The binder covers a mostly helical patch of MutT, a NUDIX-family 8-oxo-dGTP pyrophosphatase from Helcobacillus. The patch takes in a helix near the target's C-terminus, the loop that follows it and part of a helix near the N-terminus. All the structures and binding outcomes here are computational predictions, not experimental measurements.

Target sequence: MSTPPSPDRVPAFLDALRTHLAAERPWADVPAQDGAVSDSAVLALISGTSLDDAAILIEERAHTMRSQPAQFALPGGRRDPGDATAEATAVRETWEEVGLSADRFTVLGALPPVVLALRDIRVVPVIAWMPSAPASLTLSEAEVHRVLCPPLRGPGSLSDPAVVCWARAMGRSMGEAYDLPQDPDDPDDDAFVWGFTAGLLRRLLAAIDPSLVVEPTEERPVPAYRVWRPAG

The starting binder, a 113-residue nanobody: DVQLVESGGGLVQPGGSLRLSCAASESLSSNDEMAWYRQGPGEQRELVAVIFSGDRIQYADSVKGRFTISRDNAKNMVYLLMSNLRPEDTAVYYCNRLVGGPWGQGTQVTVSS

Predicted starting complex, target first:
């Protein structure tokens, strides 16, 4: 049975981010958010030993889900009664969704909560680290279509000007997005990260190193199958 | 929509100081995440300073120790105090929300010997 990577191994490129993190605390002690009626936590799992090999794990929600099918998200979900902390929620949901056990990564702490676009869900981003991107994960087919580990730096990364764009959907601009490179031989293969998740990624990049934040220069349409319309 | 108006730019000698101001058209709170960006000639706009929710602050390495971001929510103002300015700090400076938001016209800072 393995143990999480030693906290002493956490690389220096995360030092600035770590100054923003709160230590583990009961859900009751997490700062309130106006209008939030439920609690969720997500895991921002950063891998790598330097910015040059750093990546973050994201998942594509299963296309068969009733809400937000085929949207990219950080692993996570709603608080269960047994979850004493947001960290516990994030770790449990990560295991359930992508089969990545807590002994594979080190939890560093949590960023302040944000509200999902509907303004009724308080989301706590929990930050974790592991030495290298995970491989060969066992995914929950009911919840997860696939996982990606986009790099933070370099070609095809979250800081690549060719990747960063404004999302357009429903006839209007929908904010920052990441149009991640996929199979060049399949014109229908895309990985378009937009909405709440793109905002979280931008916040995370800014806290790690503001130089990773690239301003979009062009607008791109969100693929139609990734635009979810409730009751419709 | 929040409108943002930058001011305080100008011509300054290397080693000098300037204080940039950003006036917001609507109320700001400690939950608003505000930032300063700059765009040099022929360059992409880059993030140089951030004030996150709860007034936590982060700087780009290129300006750390020389620039100070702050805000006065009662006045709906965000500031950037720039000291020990260098020619490479020459740029149009913009204030904006960290996530989403319209761009103002910016304020030109020119550092020349």
């Amino acid at each position: 049975m393995s143990t999480p990577p030693s906290p002493d191994r956490v690389p220096a490129f995360l030092d600035a981010l770590r100054t923003h993190l709160a230590a583990e605390r009961p859900w009751a002690d997490v700062p309130a958010q106006d209008g939030a009626v439920s609690d969720s936590a997500v895991l921002a799992l950063i891998s790598g030993t330097s910015l040059d090999d750093a990546a973050i794990l994201i998942e594509e929600r299963a296309h068969t889900m009733r809400s937000q099918p085929a949207q990219f998200a950080l692993p996570g979900g709603r608080r269960d009664p047994g979850d004493a902390t947001a960290e516990a929620t994030a770790v449990r949901e990560t295991w359930e969704e992508v089969g990545l056990s807590a002994d594979r990564f080190t939890v560093l702490g949590a960023l302040p909560p944000v509200v999902l676009a509907l303004r009724d869900i308080r989301v706590v981003p929990v930050i974790a680290w592991m030495p290298s991107a995970p491989a060969s994960l066992t995914l929950s087919e009911a919840e997860v279509h696939r996982v990606l580990c986009p790099p933070l730096r370099g070609p095809g990364s979250l800081s690549d000007p060719a990747v960063v764009c404004w999302a357009r959907a429903m006839g209007r601009s929908m904010g920052e997005a990441y149009d991640l490179p996929q199979d060049p031989d399949d014109p229908d293969d895309d990985a378009f990260v937009w909405g709440f998740t793109a905002g979280l990624l931008r916040r995370l990049l800014a806290a790690i190193d503001p130089s990773l934040v690239v301003e979009p220069t062009e607008e791109r349409p969100v693929p139609a199958y990734r635009v979810w319309r409730p009751a419709g | 929509d929040v409108q943002l108006v930058e001011s305080g730019g100008g011509l300054v000698q290397p080693g000098g100081s300037l204080r940039l101001s950003c006036a917001a058209s609507e109320s700001l709170s400690s939950n608003d995440e505000m930032a300063w960006y700059r765009q040099g000639p022929g360059e992409q706009r880059e993030l140089v300073a951030v004030i996150f929710s709860g007034d936590r602050i982060q700087y780009a390495d290129s300006v750390k120790g020389r620039f100070t971001i702050s805000r006065d929510n009662a006045k709906n103002m965000v500031y950037l105090l720039m000291s020990n300015l260098r020619p490479e700090d020459t740029a149009v400076y913009y204030c904006n929300r960290l996530v989403g938001g319209p761009w103002g016209q910016g304020t030109q800072v020119t550092v020349s010997s």

Residues are numbered sequentially along each chain, not by an antibody scheme. Each candidate is made from, and compared with, the best design so far, called the incumbent.

## Candidate 1: V50T

V50T, in CDR2, ranks far worse than the starting design. The binder's V50 only grazes target A206, and with threonine the model finds no reliable pose. Threonine is about the same size but replaces a methyl with a hydroxyl, which may be costly in a sheltered spot. So faint a contact does not itself explain the drop.

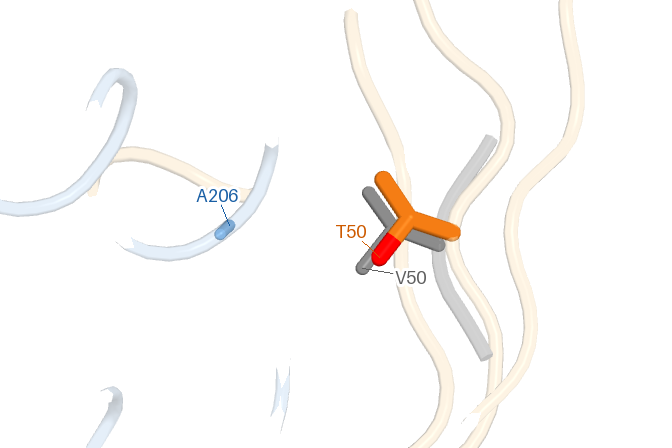
V50T beside target A206, with the old side chain in gray, the new one in orange and target residues in blue. Dashes in these pictures mark polar contacts in a single prediction; the text goes by what most predictions agree on, which may be fewer bonds.

## Candidate 2: L98P

L98P is predicted to weaken binding greatly. In CDR3, L98 makes a backbone hydrogen bond to target R202 and rests against R203 and A206. The proline variant has no dependable pose. Proline lacks an amide hydrogen and restricts the backbone, so it plausibly upsets the hydrogen bond as well as the packing.

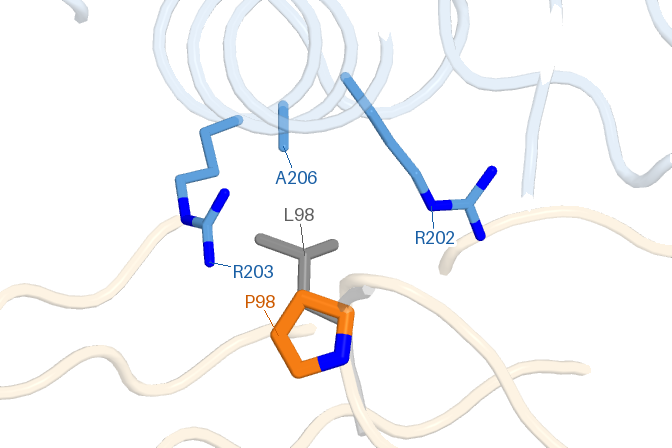
L98P laid onto the earlier design's pose, with target R202, R203 and A206.

## Candidate 3: V99G

With V99G, the nanobody is much less likely to bind, by the model. This CDR3 valine lies against target G199 and R203, whereas glycine merely brushes E176 and R202. Binder G100 also loses its backbone hydrogen bond to target E176, and framework L47 leaves target A206. Removing the side chain probably both opens a gap and loosens the loop.

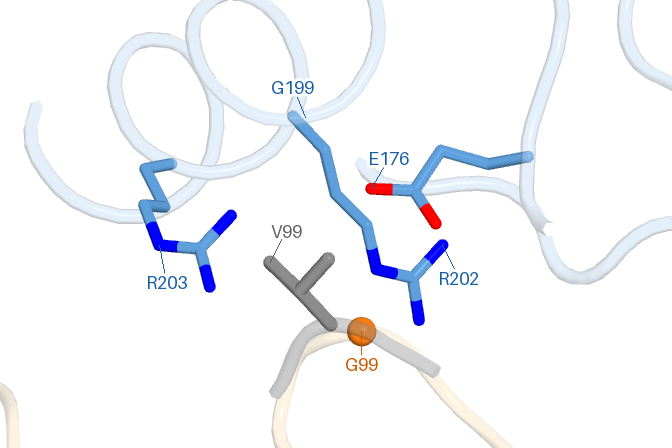
V99G with target E176, G199, R202 and R203.

## Candidate 4: F52Y

The CDR2 mutation F52Y is predicted to destabilize the complex severely. Phenylalanine fits against target H20, A206 and A207, while the tyrosine variant cannot be placed with confidence. The only addition is a hydroxyl, which suggests that this largely nonpolar site accommodates it poorly.

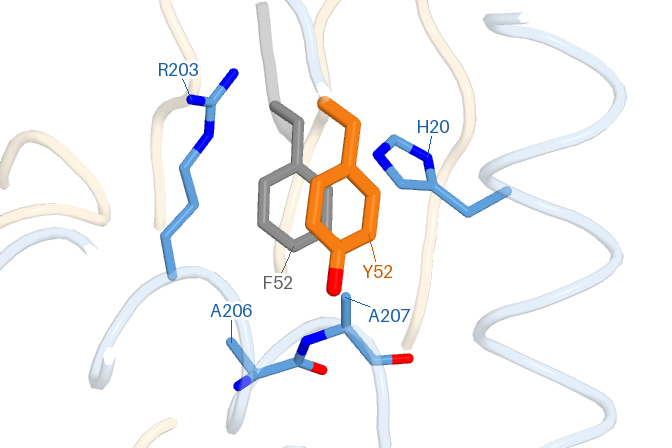
F52Y with target H20, R203, A206 and A207.

## Candidate 5: G100D

G100D ranks about level with the incumbent. The backbone hydrogen bond from this CDR3 glycine to target E176 disappears, and the aspartate only skims target R25. The binder also adopts a different pose, so the tie does not show that aspartate suits the original interface. The mutation is not kept.

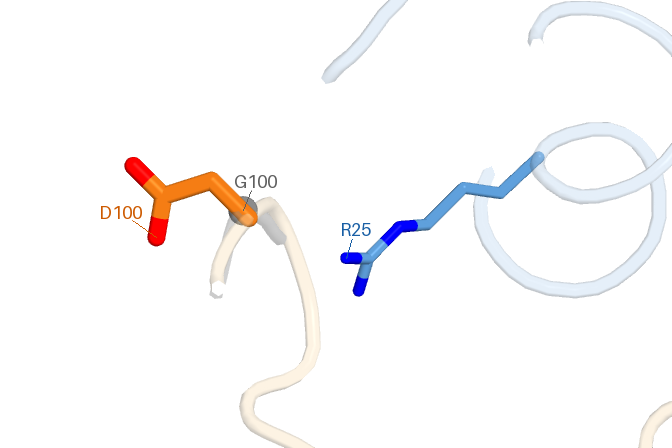
G100D near target R25, with the old binder laid onto the new pose.

## Candidate 6: E33Q

A large loss of binding is predicted for E33Q. In CDR1, E33 forms a salt bridge with target R203, and with glutamine no convincing pose emerges. Glutamine keeps nearly the same shape and can still hydrogen bond, so the missing negative charge is the likely cause.

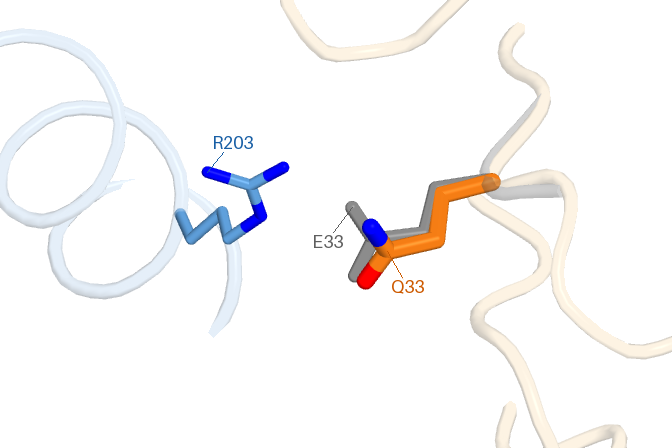
E33Q laid onto the earlier design's pose, with target R203.

## Candidate 7: S53D

S53D ranks far below the incumbent, which is still the starting design. This CDR2 serine just reaches target P112, and aspartate makes no consistent contact. Elsewhere, binder L47 loses target A206, and binder V99 loses target G199 and R203. A charge beside a nonpolar proline may shift the binder, though the local contacts leave the cause unclear.

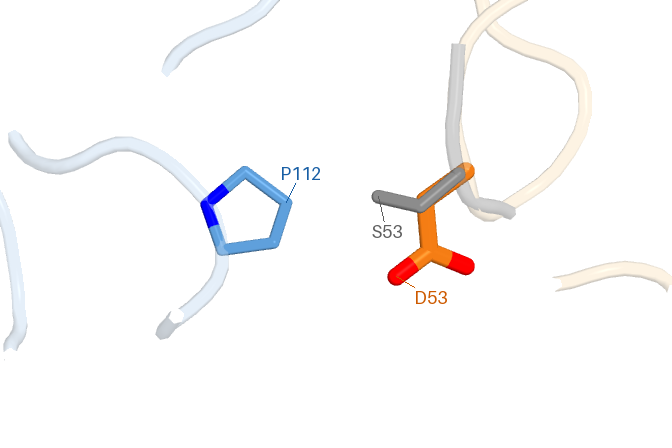
S53D beside target P112.

## Candidate 8: Q58N

Q58N is predicted to strengthen binding, and it becomes the incumbent. In CDR2, Q58 hydrogen bonds to the backbone of target A207 and leans on P210. Asparagine preserves this arrangement and also bonds to the backbone of A206. Carbonyls at the end of a helix often lack partners within it, and the shorter side chain seems to hold its amide at a better distance to meet them.

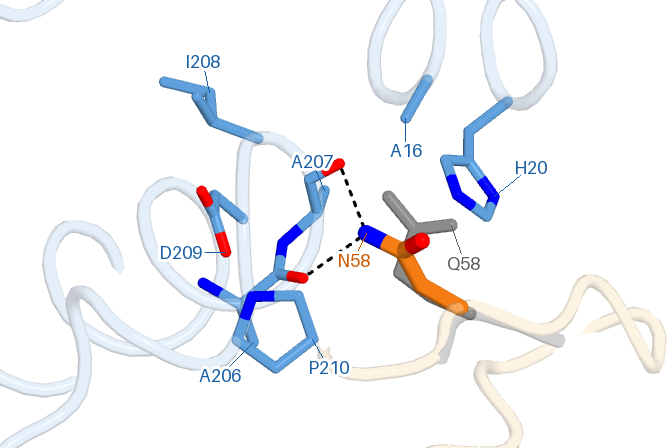
Q58N with target A206, A207, P210 and neighboring residues.

## Candidate 9: F52I

Adding F52I to the Q58N design is predicted to weaken binding sharply. Isoleucine keeps the contact with target H20 but gives up A206 and A207, and new packing between binder S53 and target P112 does not make up for it. A smaller, branched side chain apparently cannot cover the alanines as the flat ring does.

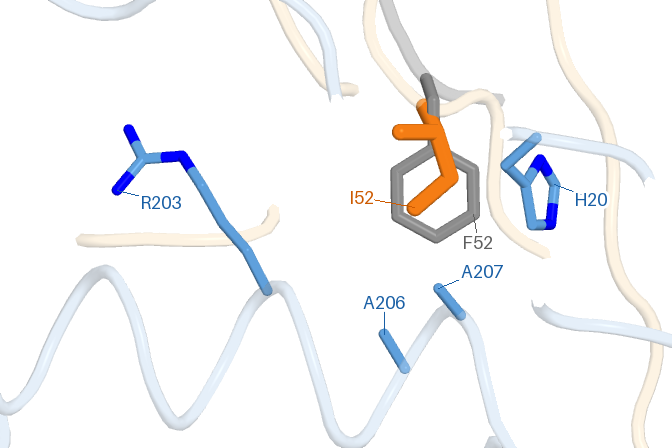
F52I with target H20, R203, A206 and A207.

## Candidate 10: Y59F

Y59F leaves predicted binding essentially unchanged. Either ring at this CDR2 position makes only glancing contact with target P210, so the hydroxyl appears to matter little. The incumbent keeps its tyrosine.

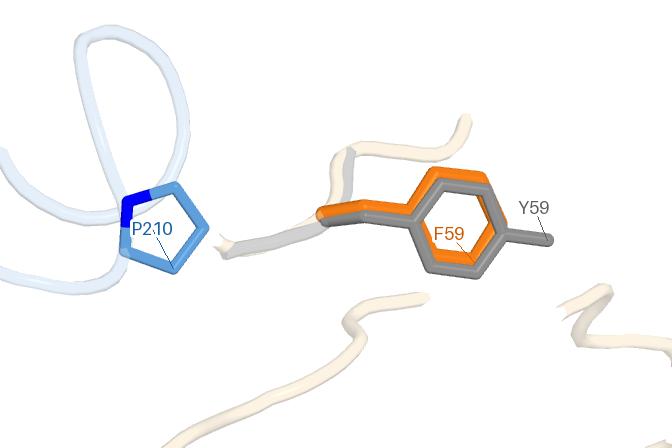
Y59F beside target P210.

## Candidate 11: F52L

By the model, F52L makes the binder far less likely to bind. Leucine holds on to target A207 but loses H20 and A206, while binder S53 again settles against target P112. Leucine and isoleucine each retain a different part of phenylalanine's footprint, which suggests that hydrophobicity is not enough without the ring's size and shape.

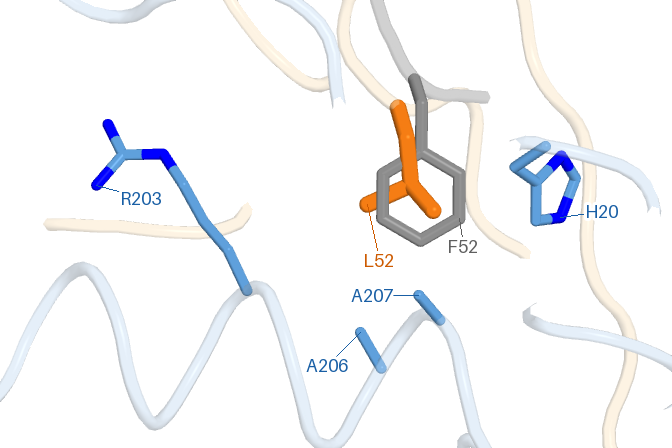
F52L with target H20, R203, A206 and A207.

## Candidate 12: N58R

N58R ranks much worse than the incumbent. Arginine hydrogen bonds to the backbone of target A207 and I208 and lies against A16 and P210, and binder S53 picks up target P112. However, the bond from asparagine to target A206 is gone. That loss, along with the cost of confining a long, charged side chain, may outweigh the wider reach.

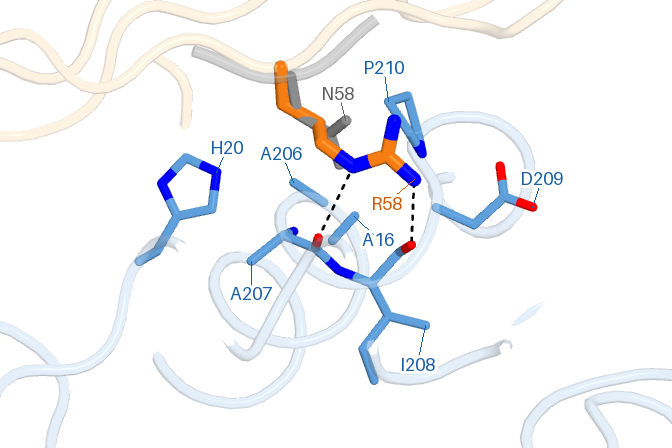
N58R with target A16, A206, A207, I208, P210 and neighboring residues.

## Candidate 13: R56F

R56F is predicted to stabilize the complex, and it joins Q58N in the new incumbent. In the Q58N design, this CDR2 arginine packs only against target H20. Phenylalanine contacts both H20 and A207, bridging the two helices, and a rigid, uncharged ring probably suits that surface better. Binder S53 also gains target P112, but it does so in several poorly ranked candidates too, so that is unlikely to explain the gain.

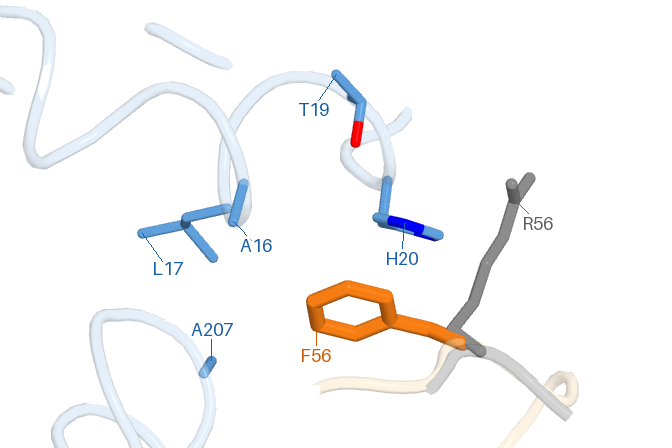
R56F with target H20, A207 and nearby A16, L17 and T19.

## Candidate 14: E33K

On the Q58N/R56F design, E33K is predicted to destabilize the complex heavily. Glutamate both packs against target R203 and pairs with its charge, whereas lysine yields no trustworthy pose. A positive charge would be expected to repel the arginine. Since neutral glutamine also fares badly, losing the salt bridge may be damaging enough even without repulsion.

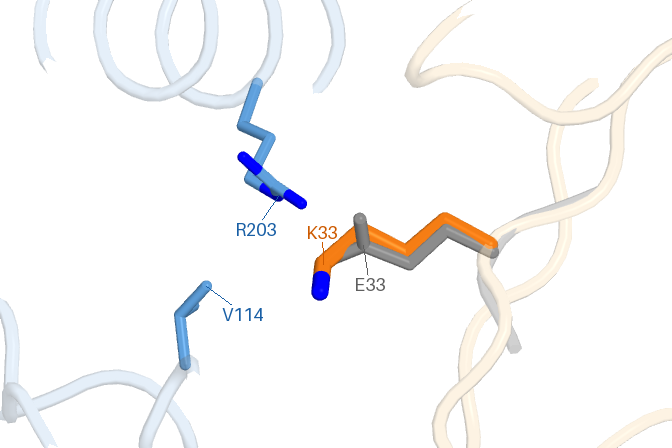
E33K laid onto the earlier design's pose, with target V114 and R203.

## Candidate 15: F52Y

F52Y, now alongside Q58N/R56F, again ranks far worse. This time there is a pose: tyrosine keeps phenylalanine's packing on target A206 and A207 and adds hydrogen bonds to the backbone of R203 and A207. Framework W103 also gains contact with target E215. These contacts do not account for the result, though burying the hydroxyl may cost more than its bonds repay.

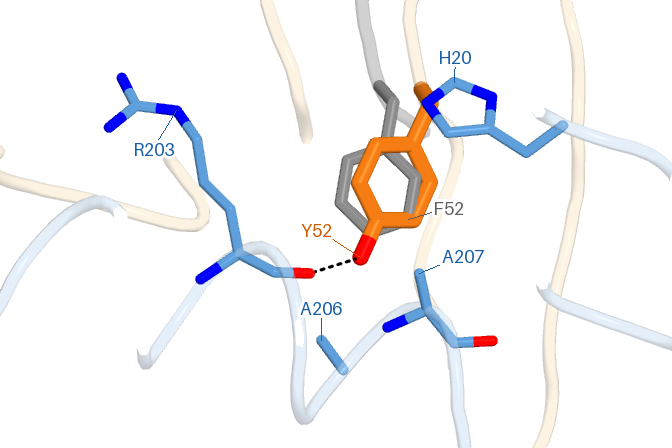
F52Y with target H20, R203, A206 and A207.

## The final design

The best design overall carries R56F/Q58N. It ranks far better than the start, and the model is confident in its interface.

Final sequence: DVQLVESGGGLVQPGGSLRLSCAASESLSSNDEMAWYRQGPGEQRELVAVIFSGDFINYADSVKGRFTISRDNAKNMVYLLMSNLRPEDTAVYYCNRLVGGPWGQGTQVTVSS

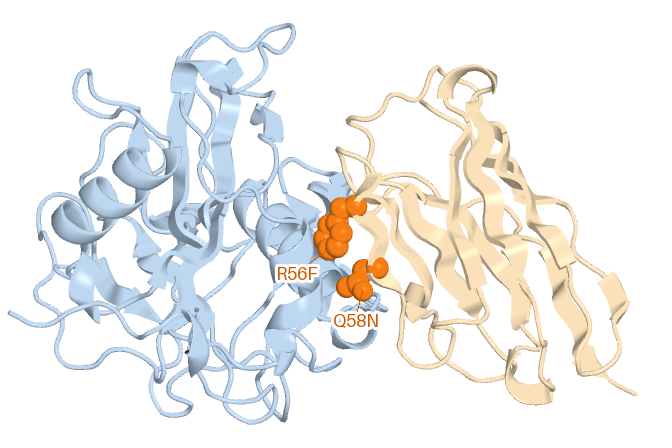
The final complex, with the target in pale blue, the binder in pale orange and the side chains that differ from the start as orange spheres.

## What this target wants

The predictions favor a binder that closely follows the target helix running through G199, R202, R203, A206 and A207. Target R203 calls for a negative partner, supplied by binder E33. The two alanines favor a plain aromatic ring at binder position 52, and another phenylalanine at 56 links target A207 to H20. At binder position 58, a short amide best meets the backbone at the helix end.

In CDR3, the model favors keeping the nonpolar L98 and V99 against the helix, with backbone hydrogen bonds from L98 to target R202 and from G100 to target E176. Framework Y37, R45 and L47 extend the interface over target R202, E215, P210 and V213, although no candidate tests them. Binder D61 sits near the like-charged target D209 and is also untested.

The predictions argue against removing or reversing the binder's charge at 33, adding a hydroxyl at 50 or 52, or replacing the ring at 52 with an aliphatic side chain. They also disfavor aspartate at 53, arginine at 58, proline at 98 and glycine at 99. Throughout, a side chain that fits its site tends to rank better than one that simply touches more of the target.